Student: How does a small helical binder hold on to a surface crowded with carboxylates, where charged groups need partners and the nearby hydrophobic side chains need cover? The target is the bacterial UPF0260 protein AY605_03845.

Target sequence: MSDTLRPEFWKNYSLAELTQAEWEALCDGCGLCCLIKLEDEDTQEVAYTKVACKLLDCTTARCSNYPDRLQYVPDCIQLTPEKLQTIHWLPSSCAYRRVEQGKSLPSWHYLVSGSRESVIQARKSAAGRCLSESDIHEDDIEDYIVRWVR

Starting minibinder: GLSYEEYLRRARSSSMEEIRLTLRFLRREARYLFNMKANAGLSPEEAVERREAKRAVKAWHLAFRERKREEEAAQ

Structure prediction before any mutation:
């Protein structure tokens, strides 16, 4: 079967109506969902850290072993249209969240800009902005909370 | 499970090393349950465990901050 992407599919269809190829194409590869998150005990707000999953390549924001990631990180979060109804902490820049909310893609999203570099240039990617959890002492994780993920 | 006050009392009676180790364990548990909720949802038992872990982290983290301030004041 064809893997063609329907014209402006992110505008014309809900997430549940997307083909698998369209679903995968919607992600801009920003890597932010692979950052370690801490939940505030009082407010229930989710704070992002700049500390990334051990499998994330912090230079490229790509998972270094995507096919086998669950062998190494069994609790890796796997997004589906159904889960987006209950997950409220995805960054406002995440294309899945934006389409779920009926919003357009930002000008820096590669489907609009034509370049996968524009998400990095817009500073909406973890690439070059994170540290691997393998490189920090986990007792210090709270020192790595950031506010630029939003 | 224990109340916040009971967790806090235990944390306040612990050494800094014990506090650090306990927080490490509790944060790993909390991270696992956070990810599990996102992936598969939680059973009723797991939801209780998540609430317990969050309560415990709150108490032990307060004790950690108190002990850190005490160590800084002693220098």
């Amino acid at each position: 079967m064809s893997d063609t992407l329907r014209p402006e599919f992110w505008k014309n269809y809900s997430l549940a109506e997307l083909t698998q190829a369209e679903w995968e194409a919607l992600c801009d590869g920003c890597g932010l969902c692979c950052l370690i998150k801490l939940e505030d005990e009082d407010t229930q707000e989710v704070a992002y850290t700049k500390v990334a999953c051990k499998l994330l390549d912090c230079t490229t924001a790509r998972c270094s072993n995507y096919p086998d990631r669950l062998q190494y990180v069994p609790d890796c979060i796997q997004l589906t249209p159904e889960k987006l109804q209950t997950i409220h902490w995805l960054p406002s820049s995440c294309a899945y969240r934006r389409v779920e909310q009926g919003k357009s893609l930002p000008s820096w999203h590669y489907l609009v800009s034509g370049s996968r570099e524009s998400v990095i240039q817009a500073r909406k990617s973890a690439a070059g902005r994170c540290l691997s959890e393998s490189d920090i002492h986990e007792d210090d994780i709270e020192d790595y909370i950031v506010r630029w993920v939003r | 499970g224990l109340s916040y006050e009971e967790y806090l009392r235990r944390a306040r009676s612990s050494s800094m090393e014990e506090i650090r180790l306990t927080l490490r364990f509790l944060r790993r548990e909390a991270r696992y349950l956070f990810n599990m909720k996102a992936n598969a949802g939680l059973s009723p038992e797991e939801a209780v465990e998540r609430r317990e872990a969050k309560r415990a982290v709150k108490a032990w983290h307060l004790a950690f901050r108190e002990r850190k301030r005490e160590e800084e004041a002693a220098q």

Tutor: It has to balance charge pairing against fit. Every structure and binding outcome here is a computer prediction, with nothing measured. Each trial mutates the parent, meaning the best binder so far.

Student: Binder Arg27, in helix 2, rests against target Glu142 and forms a salt bridge with it. Would you expect R27A to help engagement?

Tutor: No, predicted engagement seems unaffected, so the parent stays. Ala27 has no lasting target contact, which suggests that this bridge is dispensable in the starting design.

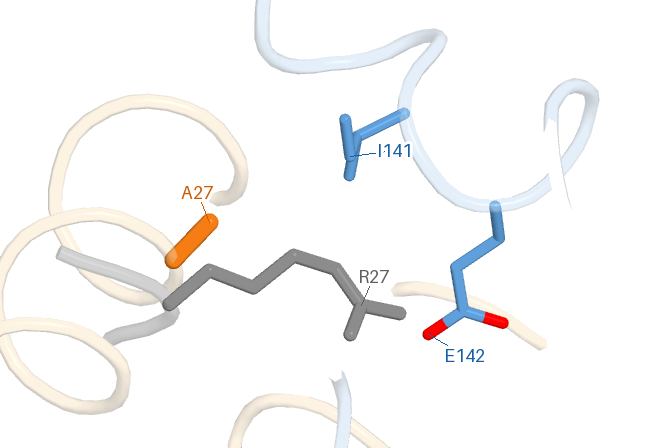
R27A near target Ile141 and Glu142, with the old side chain gray, the new one orange and target residues blue. Throughout, dashed lines are the polar contacts of just the one model drawn; a bond that most other predictions lack is treated as absent in the text.

Student: Binder Asn39 hydrogen-bonds to target Lys83 and the backbone of Asp75, Cys76 and Gln78, and touches Ile77. Binder Arg50 pairs with target Glu39. Does binding rise after N39Y with R50K?

Tutor: No, predicted binding falls sharply, and no reliable pose emerges. Lysine keeps the charge, so I suspect the bulky tyrosine disrupts asparagine's hydrogen bonds, though neither mutation is tested alone.

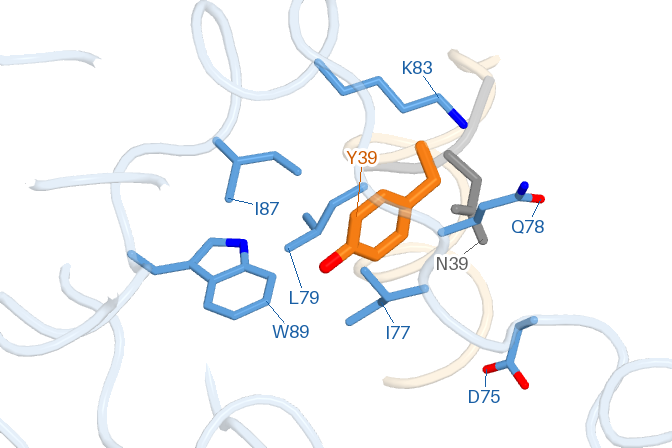
N39Y among target Asp75, Ile77, Gln78 and Lys83.

Student: In helix 3, binder Lys58 lies against target Glu41 and bridges to Asp42. Is binding preserved, improved or reduced following K58Y?

Tutor: Preserved, in the prediction, and the parent stays. Tyr58 still touches Glu41 but lacks the bridge, while binder Arg28 gains packing against target Glu138. These changes may offset each other.

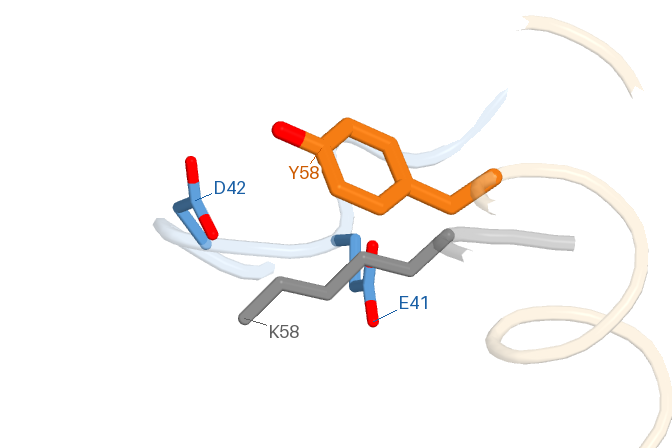
K58Y beside target Glu41 and Asp42.

Student: Binder Ala38, in helix 2, nestles against target Ile77 and Ile87. How would A38G change the interaction?

Tutor: It is predicted to weaken it, leaving the binder's placement uncertain. Glycine removes the methyl group that meets those isoleucines and also favors a helix less, so either effect could contribute.

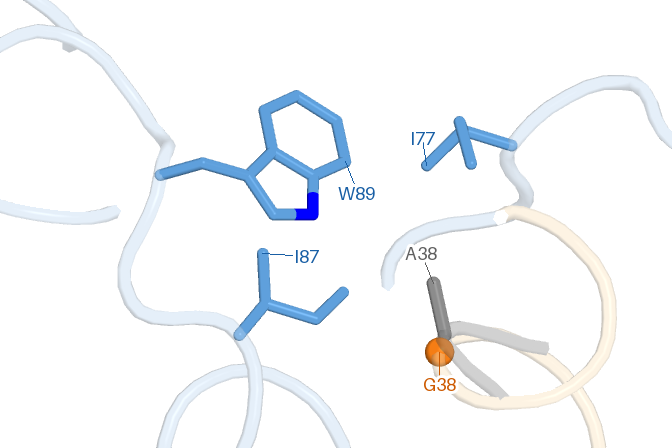
A38G near target Ile77, Ile87 and Trp89.

Student: Binder Arg31 touches target Ile36 and pairs with Glu133, while binder Phe34 sits against target Lys37, Val46 and Trp89. After R31L and F34Y, does binding go down?

Tutor: Yes, predicted binding drops steeply, with no trustworthy pose to inspect. Losing a salt bridge could be responsible, as could pushing a hydroxyl into a largely hydrophobic patch.

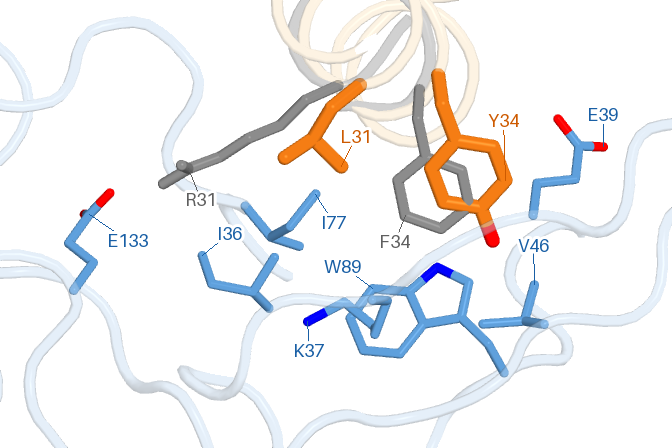
R31L and F34Y with target Ile36, Lys37, Val46, Trp89 and Glu133.

Student: Binder Asn35 hydrogen-bonds to target Asp75 and lies against it and Ile77. Would you tag N35K as better, worse or a tie?

Tutor: A predicted tie, so it is not kept. Lys35 retains that packing and forms a salt bridge with Asp75, which binder Tyr32 no longer touches. One polar interaction apparently substitutes for another.

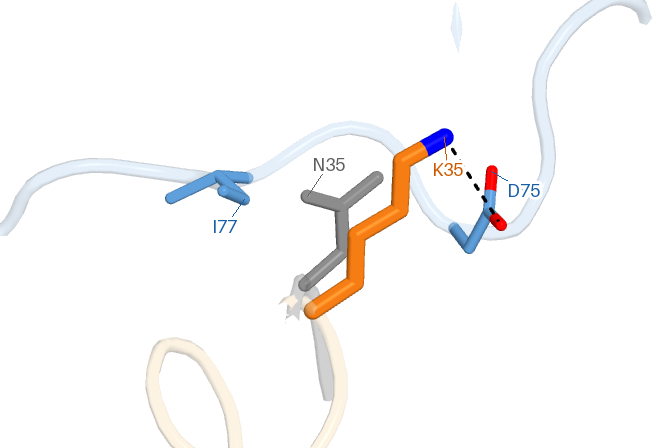
N35K beside target Asp75 and Ile77.

Student: Binder Arg27 pairs with target Glu142, and binder Asn39 bonds to the target loop around Cys76. Would you expect R27K with N39L to help?

Tutor: No, the pair should hinder engagement, and the modelled pose is unreliable. Since this parent tolerates alanine at position 27, the likelier cause is Leu39, which is near asparagine's size but cannot make side-chain hydrogen bonds.

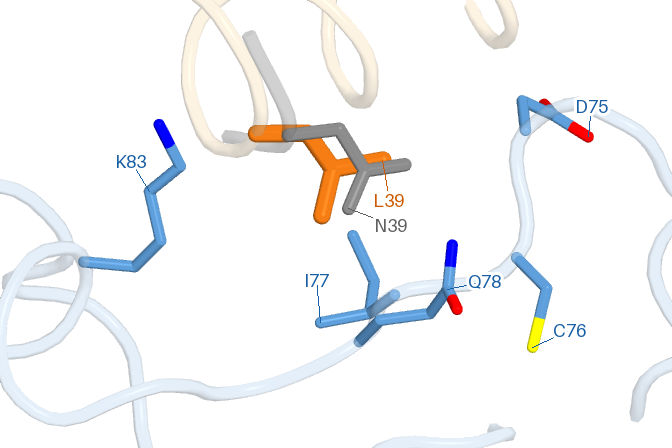
N39L with target Asp75, Cys76, Ile77, Gln78 and Lys83.

Student: Binder Arg20, early in helix 2, only grazes target Asp139. Does binding rise after R20S?

Tutor: No, predicted binding stays flat. Ser20 hydrogen-bonds to Asp139, and binder Arg55 gains a bridge to target Glu41. Such contacts may only repay the cost of displacing water, and the parent stays.

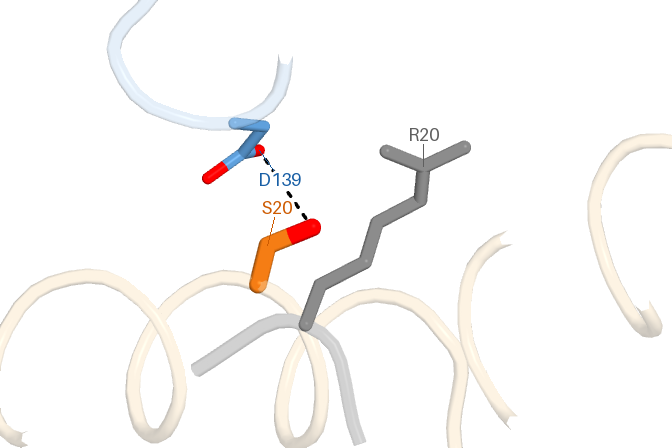
R20S next to target Asp139.

Student: One turn on from that lightly engaged Arg20, binder Arg24 leans on target Glu138 and bridges to it and Asp139. Is binding preserved, improved or reduced following R20I with R24K?

Tutor: Preserved, by prediction, so neither is kept. Ile20 packs against Asp139, while Lys24 scarcely reaches Glu138. Binder His61 and Phe64 pick up contacts with target Asp140, perhaps compensating for the lost bridges.

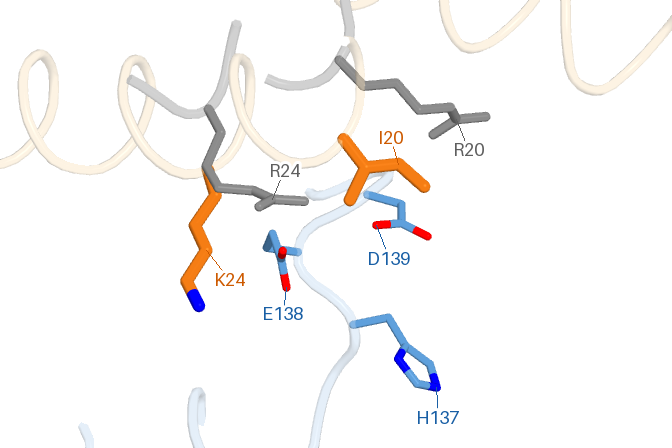
R20I and R24K near target His137, Glu138 and Asp139.

Student: Binder Ala30, in helix 2, has no consistent target contact. How would A30L change the interaction?

Tutor: It likely wouldn't change it, according to the model, and the parent stays. Leu30 finds no partner either, so the added bulk seems to offer the interface nothing.

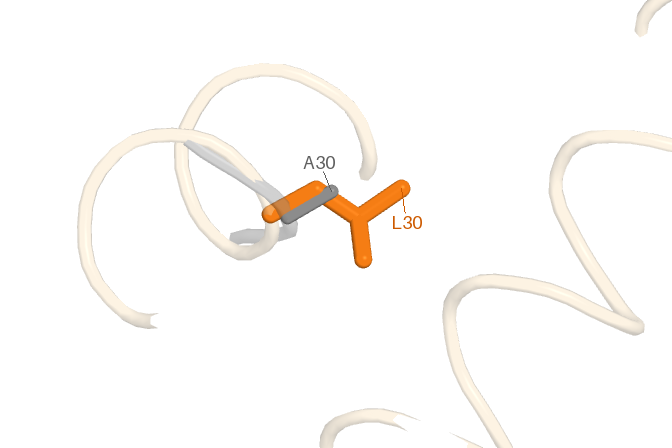
A30L, with no target residue close enough to draw.

Student: Binder Arg28 bridges to target Glu138, and binder Phe34 meets target Lys37, Val46 and Trp89. After R28L and F34M, does binding go down?

Tutor: Yes, computed binding goes down, and no dependable pose results. Flexible methionine may replace a flat ring poorly, but the missing arginine charge could also matter.

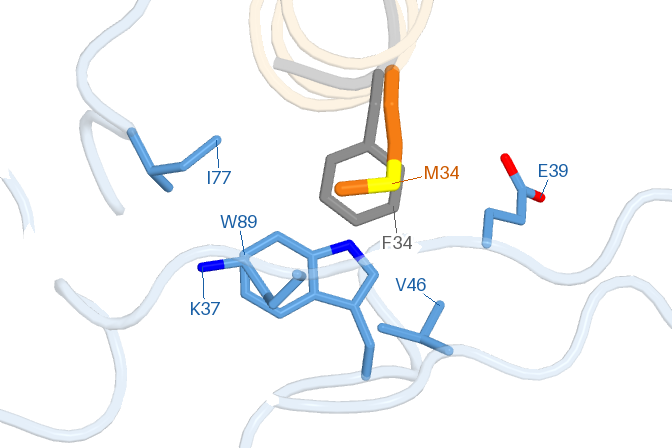
F34M among target Lys37, Val46, Ile77 and Trp89.

Student: Binder Lys54, in helix 3, packs and forms a salt bridge with target Glu39, and hydrogen-bonds to Gln44. Is K54L better, worse or a tie?

Tutor: Better in the prediction, and it becomes the parent. Leu54 lies against target Glu39 and Glu41. Binder Phe34 now reaches target Ile77, and binder Arg55 bridges to Glu41. Glutamates have methylene groups as well as charged tips, and covering those may be worth more here than lysine's polar bonds.

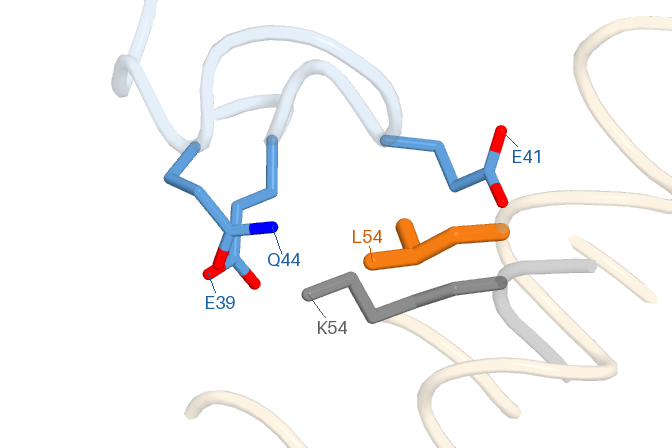
K54L beside target Glu39, Glu41 and Gln44.

Student: In this parent, binder Arg27 touches target Ile141 and Glu142, pairing with the latter. Would you expect R27M to help?

Tutor: No, it is predicted to hinder engagement. The pose shifts, Met27 meets target Ile36, Thr49 and Tyr144, and binder Arg24 and Arg28 lose bridges to target Asp139 and Glu138, respectively. As the earlier parent tolerates alanine, charge loss alone is a doubtful explanation. Methionine may favor a competing placement.

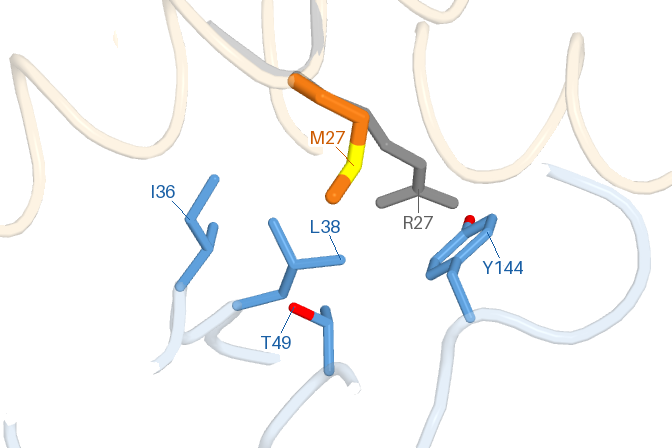
R27M with target Ile36, Leu38, Thr49 and Tyr144, the old binder laid onto the new pose.

Student: Binder Phe34 contacts target Lys37, Val46, Ile77 and Trp89, and binder His61 rests on target Glu142. Does binding rise after F34L with H61Y?

Tutor: No, predicted binding falls. Tyr61 keeps the Glu142 contact, but Leu34 only brushes target Lys37, Glu39 and Trp89. Binder Ala38 loses target Ile77, and binder Asn39 loses its bond to target Lys83. Leucine probably underfills the space, though Tyr61 may contribute.

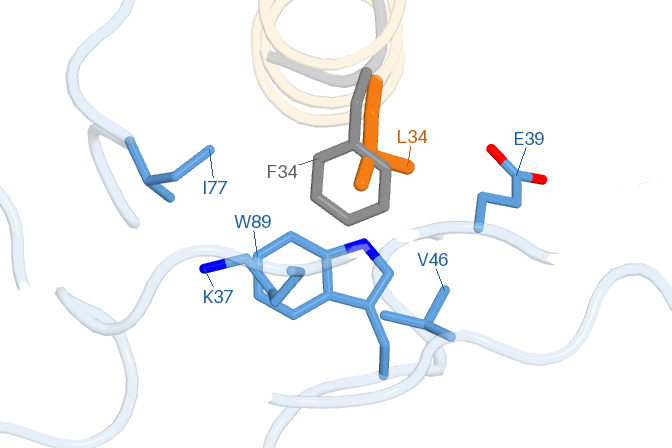
F34L with target Lys37, Glu39, Val46, Ile77 and Trp89.

Student: Binder Phe34 occupies that same patch, and binder Arg51 pairs with target Glu41. After F34I and R51E, does binding go down?

Tutor: Yes, by a large predicted margin, with no credible pose. Branched isoleucine may fit the ring's space badly, and Glu51 puts a negative charge where a positive one faced an acid. This trial cannot separate those effects.

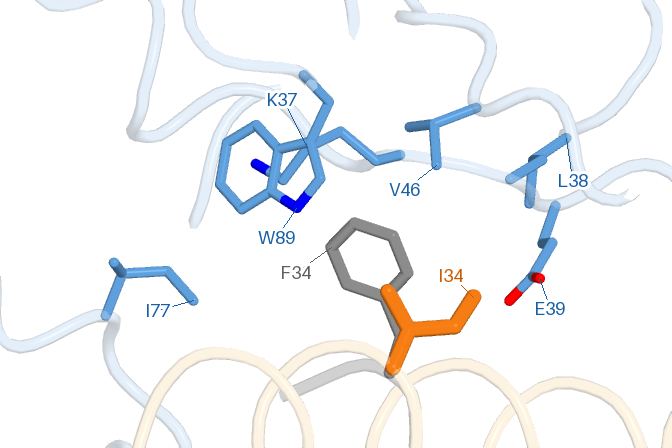
F34I near target Lys37, Val46, Ile77 and Trp89.

Student: Binder Ala47, in helix 3, makes no lasting target contact. Which tag fits A47E: better, worse or tie?

Tutor: Better, as computed, so it joins K54L in the parent. Glu47 has no steady partner either. The backbone of binder Asn39 regains a hydrogen bond to target Lys83, while binder Arg55 loses its bridge. These contacts do not clearly explain the gain.

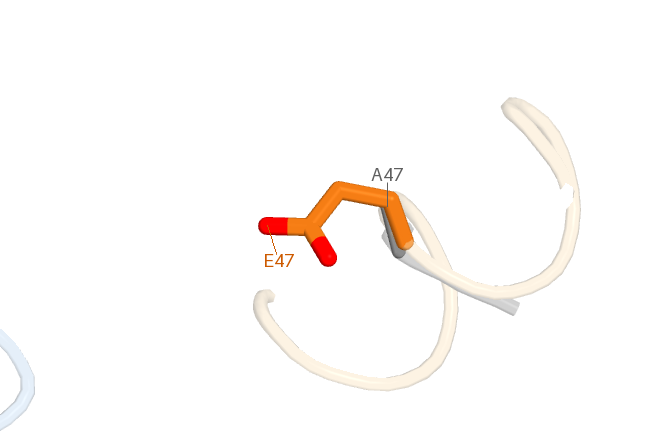
A47E, with no target residue within drawing distance.

Student: Binder Leu23, in helix 2, has no regular target partner, while binder Arg50, in helix 3, bridges to target Glu39. Would you expect L23A with R50Y to help?

Tutor: Yes, the model says it should, and both are carried forward. Ala23 stays out of contact, while Tyr50 packs against Glu39 and hydrogen-bonds to it. Binder Arg55 and Lys58 gain bridges to target Glu41 and Asp40, respectively. Tyrosine plausibly suits both glutamate's stem and its tip, but neither mutation can take sole credit.

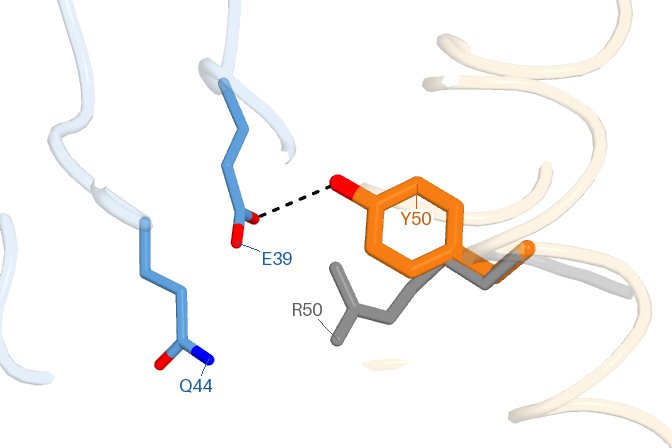
R50Y beside target Glu39 and Gln44.

Student: Binder Arg65, further along helix 3, has no persistent target contact. Does binding rise after R65E?

Tutor: No, predicted binding stays flat, and the parent is unchanged. Glu65 comes near target Asp143, but the like charges seem to cost little, perhaps because water screens them.

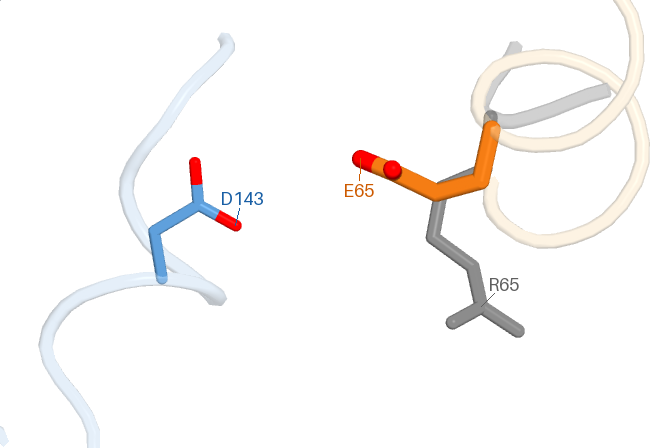
R65E near target Asp143.

Student: Binder Ser13, in helix 1, has no stable target contact, and binder Leu54 covers target Glu39 and Glu41. Is binding preserved, improved or reduced following S13G with L54F?

Tutor: Greatly reduced, in the prediction. Gly13 remains out of contact, Phe54 touches the same glutamates, and binder Lys58 loses its bridge to target Asp40. That hardly explains so large a drop. The ring may fit awkwardly, or glycine may loosen helix 1.

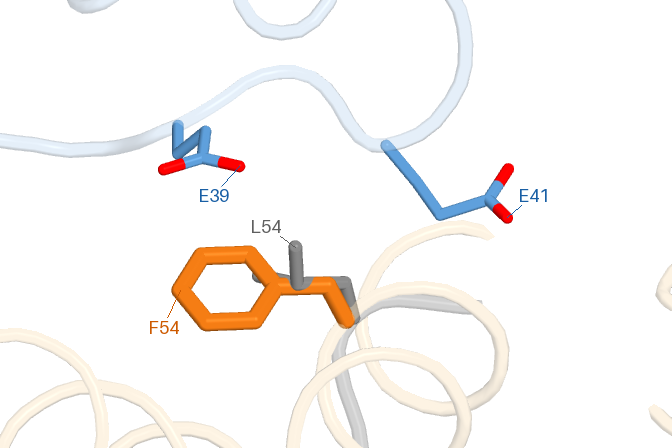
L54F against target Glu39 and Glu41.

Student: Which design ranks highest overall?

Tutor: The one carrying L23A, A47E, R50Y and K54L, whose predicted binding is far better than the start's and whose interface is confidently modelled.

Final sequence: GLSYEEYLRRARSSSMEEIRLTARFLRREARYLFNMKANAGLSPEEEVEYREALRAVKAWHLAFRERKREEEAAQ

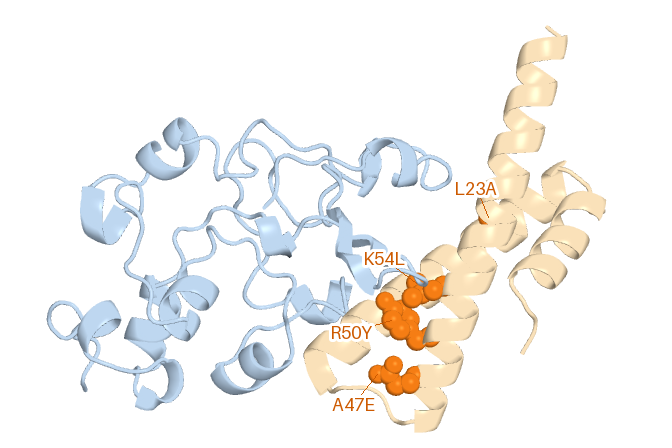
The final complex, with the target pale blue, the binder pale orange and side chains that differ from the start as orange spheres.

Student: What does this target want from a binder?

Tutor: The predictions favor a closely fitted helix 2. Binder Phe34 supplies a ring against target Lys37, Val46, Ile77 and Trp89, binder Ala38 a methyl against target Ile77 and Ile87, and binder Asn39 a compact amide for the target's loop backbone and Lys83. Every variant replacing one of these fares worse, although only position 38 is tested alone. Binder position 35 accepts asparagine or lysine opposite target Asp75.

On helix 3, they favor packing around target Glu39, using leucine at binder position 54 and, in combination with Ala23, tyrosine at 50. Binder Glu47 is favored for unclear reasons. Around these sites, binder arginines at 24, 27, 28, 31, 51 and 55 and lysine at 58 meet the target's acids, though some individual bridges appear expendable.

The predictions argue against glycine at 38 and methionine at 27. With less certainty, because the mutations come in pairs, they also argue against leucine at 28 or 31, an acid at 51, and phenylalanine at 54 together with glycine at 13.